Engineer: The binder covers a patch made mostly of loops on a PLAT domain-containing protein, where aromatic side chains lie among charged ones.

The target is: MPSYTVTVATGSQWFAGTDDYVYLSLQGTAGCSERHLLDKPFYNDFERGAIDSYDVTVEEDLGEIQLIIIEKRKYWYQDDWYLRYITVKMPTGDYLEFPCYSWITDEKEIVLRDGRGESHKKPYFLQNILNS

The starting design, an 88-residue minibinder, is: GIKARLFLDLTKNLDSNPEKRKKFMEKLKEGYEKEFKEAGAIFEIDEDGEATLDYEIDIKSEEDYENLLNWIRFYKKSIEQYKEFKKQ

Predicted complex (target, then binder):
């Protein structure tokens, strides 16, 4: 069964981490994964400044990952999360980076695209102004 | 550096049931206890559930200033979250 290693980088600023539930699915050229809860037993996932890695095992090869869908569900109250980026190491060993550099403040699905060829992070303050 | 002090009354002008106010503020304090302790911030809740946050930082860099702004963001978000909690 193919396994993808998903690495999640949380912001380093105060209050960037979250205790909320974070679900992820992978959309590849050959298929899509189920929705996976990113959780490690006996571990505080998504602490401020953390870089957390998770193994996502699927029944069939998804091909090259094109999109990541992120969904944060509140645990107790809405605990905002600053997501820097997510990387995916495919079963082939190839490595893809999906930048975000934004606050995730609700339970809406967030779609991340492959960032190959893009400049580094976007300013989140300016992005929020333009998107509102 | 420049010393900045953030003293916030998280419950000022929040018209609410004292019991619900206290319940929310206790959960907020519990949820961010590590952040408060690491930063040296003092989060106090009185018997009526009125809460204050006292945070002091010596601003020596742009990073320190950004950290202060994140504390202000936390304050504003906490007020919004309380308003949602009160409806329950």
């Amino acid at each position: 069964m193919p396994s993808y290693t998903v690495t999640v980088a949380t912001g380093s600023q105060w209050f960037a981490g979250t205790d909320d539930y974070v679900y992820l699915s992978l959309q590849g050229t050959a298929g899509c994964s189920e929705r996976h809860l990113l959780d490690k037993p006996f571990y505080n996932d998504f602490e401020r400044g953390a870089i957390d890695s998770y193994d996502v095992t699927v029944e069939e090869d998804l091909g090259e990952i094109q999109l990541i869908i992120i969904e944060k569900r509140k645990y107790w109250y809405q605990d905002d999360w600053y997501l820097r980026y997510i990387t995916v190491k495919m079963p082939t060993g190839d490595y893809l980076e999906f930048p975000c550099y934004s606050w995730i403040t609700d339970e809406k699905e967030i779609v991340l695209r492959d960032g190959r060829g893009e400049s580094h992070k976007k300013p989140y303050f300016l992005q929020n102004i333009l998107n509102s | 550096g420049i010393k900045a002090r953030l003293f916030l009354d998280l419950t000022k002008n929040l018209d609410s049931n004292p019991e619900k106010r206290k319940k929310f503020m206790e959960k907020l304090k519990e949820g961010y206890e590590k952040e408060f302790k690491e930063a040296g911030a003092i989060f106090e809740i009185d018997e009526d559930g009125e809460a204050t946050l006292d945070y002091e930082i010596d601003i020596k860099s742009e990073e320190d200033y950004e950290n202060l702004l994140n504390w202000i963001r936390f304050y504003k978000k906490s007020i919004e979250q309380y308003k949602e909690f009160k409806k329950q």

Analyst: Helices 1 and 2 of the binder meet the target's W14, F15, W76 and Y77, along with its E47, R48, D79 and D80. All structures and outcomes here are computed, with nothing measured in a lab. Each candidate is compared with the template, the best design so far.

Engineer: Imagine a candidate differing from the template only by Y32M+K77H. How would its affinity compare?

Analyst: Predicted affinity is lower. In helix 1, Y32 touches target F15 and Y77 and hydrogen-bonds to D79; in helix 2, K77 forms a salt bridge with target D80. Methionine lacks the hydroxyl and histidine is mostly uncharged, so either mutation could hurt, but the candidate cannot be placed reliably on the target.

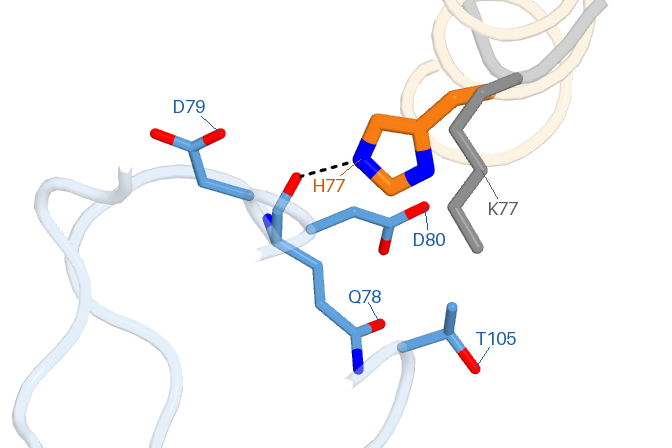
K77H near target Q78, D79 and D80, with the old side chain gray, the new one orange and target residues blue. The close-ups each come from a single predicted structure, whose polar contacts are dashed; some don't hold up in repeat predictions, and the text doesn't count them.

Engineer: Does F74V reduce binding?

Analyst: Yes, it is predicted to. The binder's F74, in helix 2, rests against target F15. With valine no convincing complex emerges, perhaps because a short, branched side chain cannot replace that ring contact.

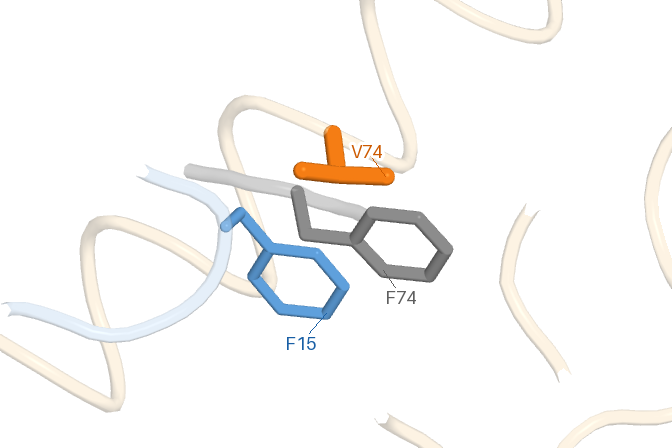
F74V beside target F15.

Engineer: Predict the effect of R73W on complex formation.

Analyst: Complex formation is predicted to be disfavoured. R73, in helix 2, pairs with target D80 and lies against W103. Tryptophan removes the charge and adds a rigid ring that may not fit, though its placement is uncertain.

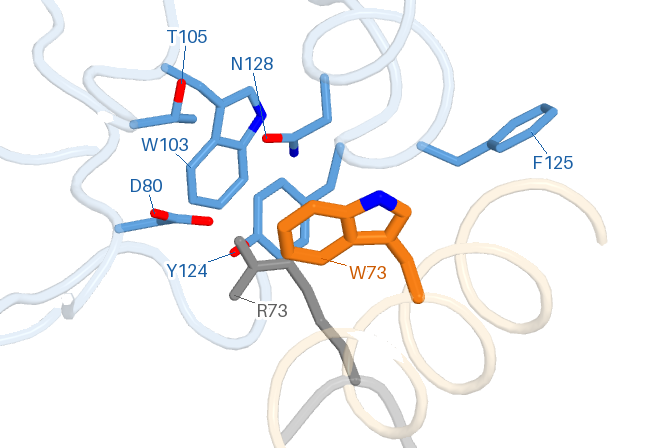
R73W with target D80, W103 and T105.

Engineer: Assess whether L28I+Y55M damages binding.

Analyst: It does; modelled binding suffers. L28 in helix 1 contacts target Y77, while Y55 in strand 3 only grazes target W14. Altered branching or the lost ring could matter, but the mutations come together and yield no dependable structure.

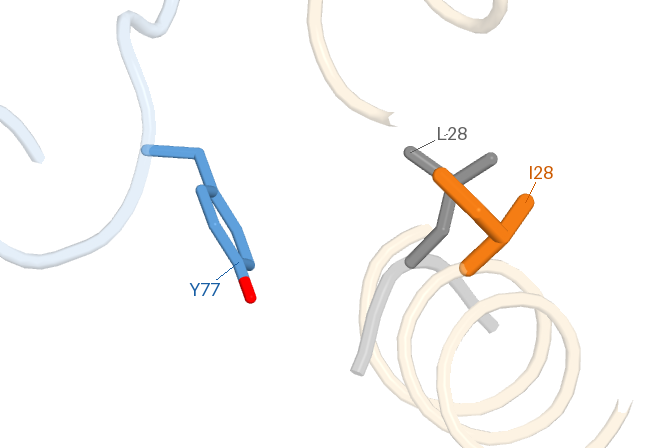
L28I beside target Y77.

Engineer: I only have budget for candidates that improve binding. Does E35M+I57T qualify?

Analyst: It qualifies; predicted binding goes up, and both mutations enter the template. E35, in helix 1, touches target W14 and F15, hydrogen-bonds to the F15 backbone and pairs with R48. Methionine keeps only the aromatic contacts, which plausibly suit its nonpolar chain. Binder Y55 and N67 gain hydrogen bonds to target W14, and N67 replaces N70 against target Q13. Position 57, in strand 3, makes no lasting target contact either way.

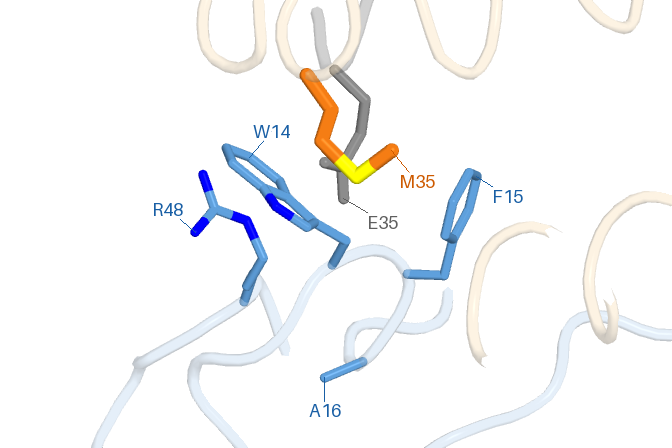
E35M among target W14, F15 and R48.

Engineer: Suppose the only change to this template is M35E. How does affinity compare?

Analyst: It is computed to be lower. Glutamate regains its hydrogen bond and salt bridge, but the new contacts of binder Y55 and N67 disappear. Since T57 remains, this isolates methionine's benefit: a residue can make more polar contacts itself while its neighbours make fewer.

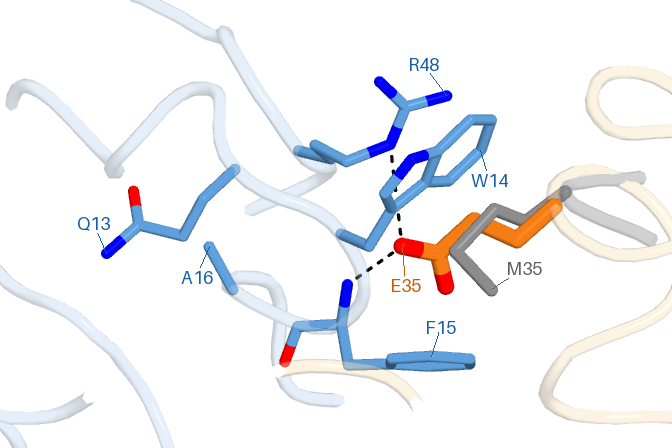
M35E near target W14, F15 and R48, with the old binder laid onto the new pose.

Engineer: Does E38D weaken binding?

Analyst: No, predicted binding holds. At this helix 1 position, both acids touch target W14 and form a salt bridge with R48, so the shorter one apparently reaches far enough. The template keeps E38.

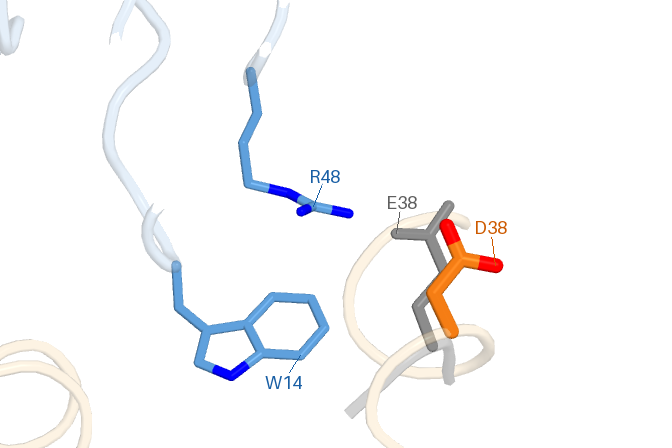
E38D with target W14 and R48.

Engineer: What do you predict for complex formation with N67E+R73K?

Analyst: It is expected to be about the same, so neither helix 2 mutation is kept. Like asparagine, E67 touches target Q13 and W14 and hydrogen-bonds to the W14 backbone. K73 loses arginine's contacts with target D80 and W103, suggesting that they are dispensable, unless E67 compensates.

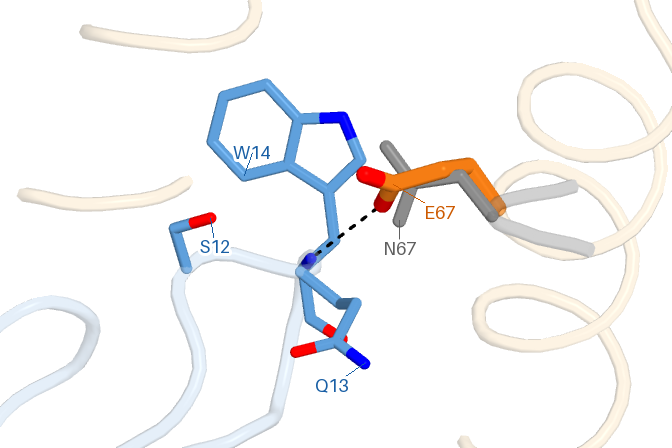
N67E beside target S12, Q13 and W14.

Engineer: Assess whether W71M harms binding.

Analyst: It does; predicted binding suffers badly. W71, in helix 2, lies against both target W14 and F15. Methionine gives no trustworthy bound arrangement, probably because a thin, flexible chain cannot supply the broad surface of an indole ring.

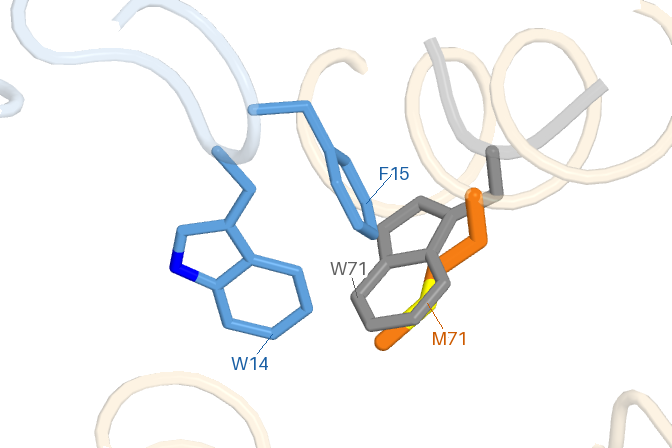
W71M with target W14 and F15.

Engineer: Does Q81E earn a place in a budget reserved for improvements?

Analyst: It does; computed binding rises, and E81 joins the template. Glutamine here in helix 2 touches target Y77 and hydrogen-bonds to the Q78 backbone. Glutamate preserves both, packs against Q78 and adds a salt bridge to target K74, a likely source of the gain. Binder L28 also reaches target W76, and binder Y32 hydrogen-bonds to target Y77.

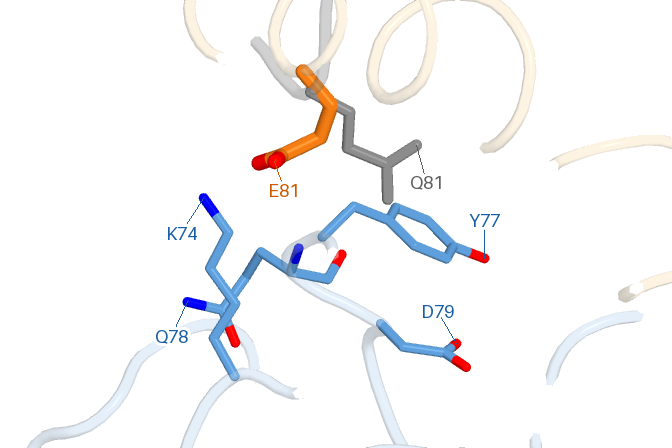
Q81E near target K74, Y77 and Q78.

Engineer: Picture the template with K27E+F74L. How would its affinity compare?

Analyst: Predicted affinity is far lower. In the template, K27 in helix 1 leans on target W76, and F74 on target F15. The candidate's binding mode is unresolved, and the charge reversal, the lost ring or both could be responsible.

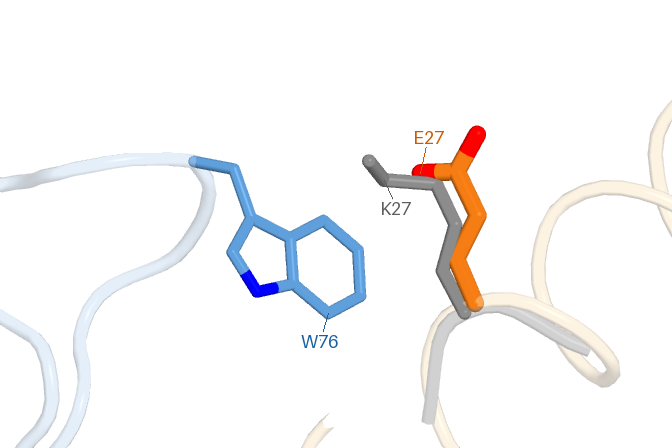
K27E beside target W76, with the candidate laid onto the earlier design's pose.

Engineer: With E81 in place, does M35E reduce binding?

Analyst: Yes, sharply in the prediction. Glutamate again bonds to target R48 and the F15 backbone. However, binder Y55 loses its hydrogen bond to target W14, and binder L28 and N67 lose contact with target W76 and Q13, respectively. Holding a charge against the aromatic pair may cost more than the salt bridge returns.

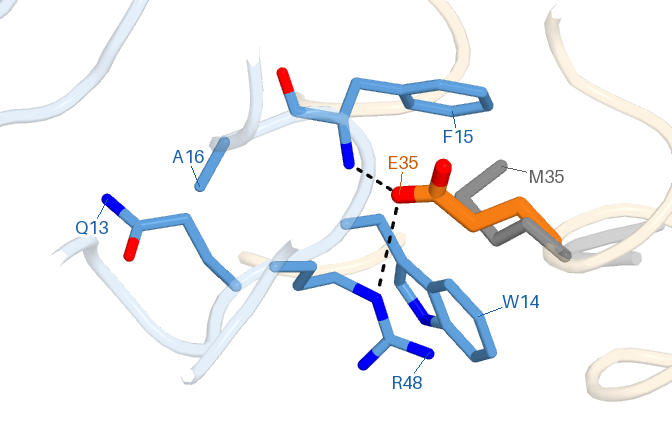
M35E among target Q13, W14, F15 and R48, with the old binder superimposed on the new pose.

Engineer: Predict how F74I affects complex formation.

Analyst: It is predicted to be strongly disfavoured, with no reliable docking. Isoleucine is as nonpolar as the phenylalanine it replaces, so the contact with target F15 seems to depend on shape as well.

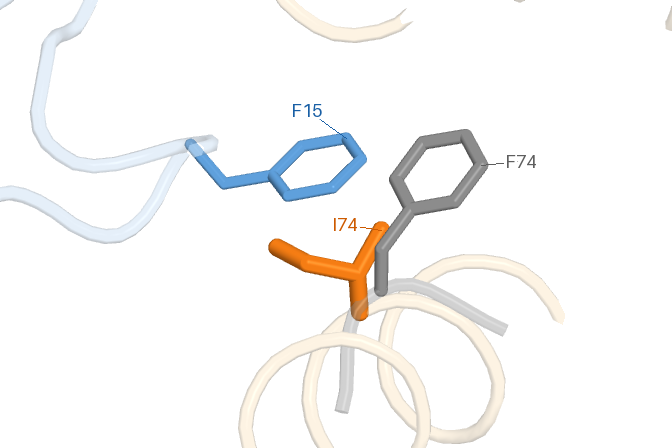
F74I beside target F15, with the candidate overlaid on the earlier design's pose.

Engineer: Is F74Y+F85Y damaging to binding?

Analyst: It is; expected binding falls steeply, and the bound geometry is uncertain. F85, in helix 2, has no persistent target contact, so suspicion falls on position 74, where a hydroxyl may be poorly accommodated near target F15. The pair cannot establish that.

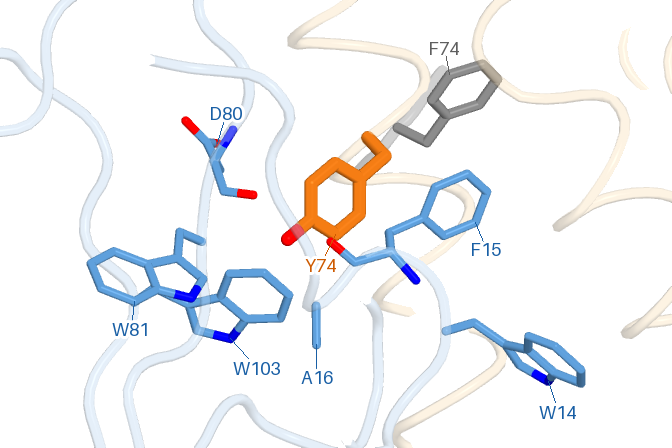
F74Y near target F15, D80 and W103, with the candidate placed on the earlier design's pose.

Engineer: My budget still covers only improvements. Does G31K qualify?

Analyst: It qualifies; predicted binding increases, and K31 enters the template. Glycine here in helix 1 makes no stable target contact. Lysine lies along target W76 and Y77 and forms salt bridges with D19 and D79, a plausible match for its hydrocarbon stem and positive tip. Binder F24 and K77 gain contact with target Y77, while binder Y32 leaves it and binder L28 leaves target W76.

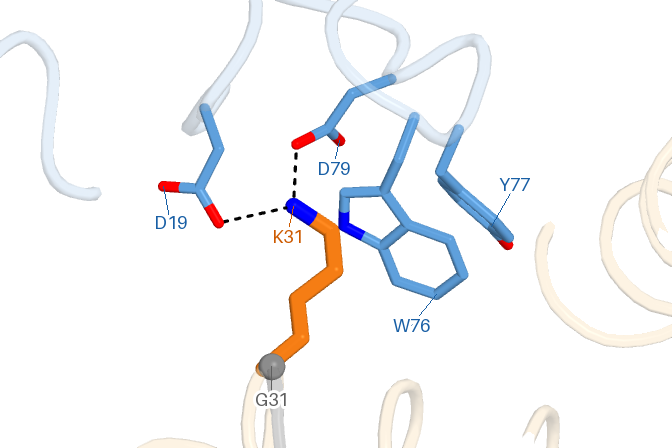
G31K among target D19, W76, Y77 and D79.

Engineer: Imagine changing this template only by K31I. Where does affinity stand?

Analyst: It is modelled as far lower. Isoleucine still touches target W76 and Y77, but both salt bridges vanish, the binder shifts, and its F24 and K77 lose target Y77. Nonpolar contact alone appears insufficient here.

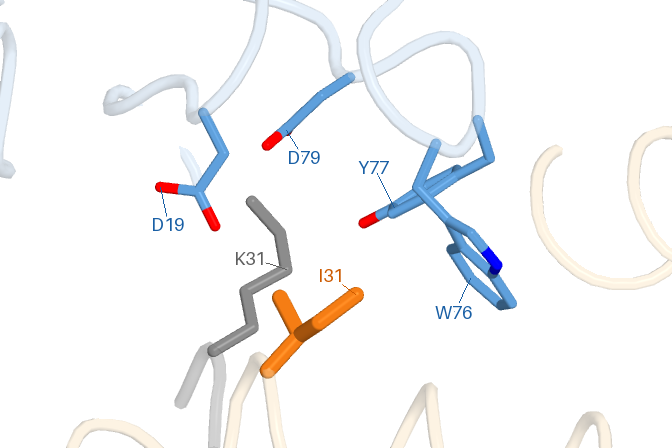
K31I with target D19, W76, Y77 and D79.

Engineer: Which design is best overall?

Analyst: The one carrying G31K+E35M+I57T+Q81E, which has a confidently modelled interface and is predicted to bind far better than the start.

Its sequence is: GIKARLFLDLTKNLDSNPEKRKKFMEKLKEKYEKMFKEAGAIFEIDEDGEATLDYETDIKSEEDYENLLNWIRFYKKSIEEYKEFKKQ

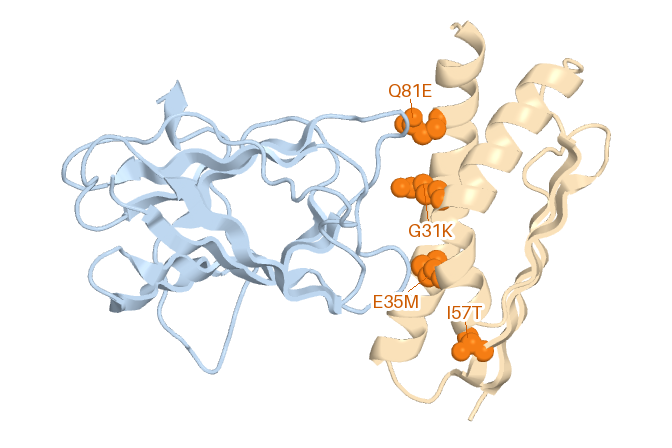
The whole final complex, with the target pale blue, the binder pale orange and side chains that differ from the start as orange spheres.

Engineer: What does this target want from a binder?

Analyst: Around target W14 and F15, the predictions favour nonpolar side chains of particular shapes: methionine at binder position 35, tryptophan at 71 and phenylalanine at 74. Around target W76 and Y77, they favour packing combined with complementary charge: binder K31 for target D19 and D79, and binder E81 for target K74. Either acid serves at binder position 38, and N67E+R73K is tolerated.

The predictions argue against glutamate at binder position 35, isoleucine at 31, tryptophan at 73, and trading the rings at 71 or 74 for smaller nonpolar chains. Mutations at 27, 28, 32, 55, 77 and 85, like tyrosine at 74, appear only in unfavourable pairs, so the original residues are the cautious choice there.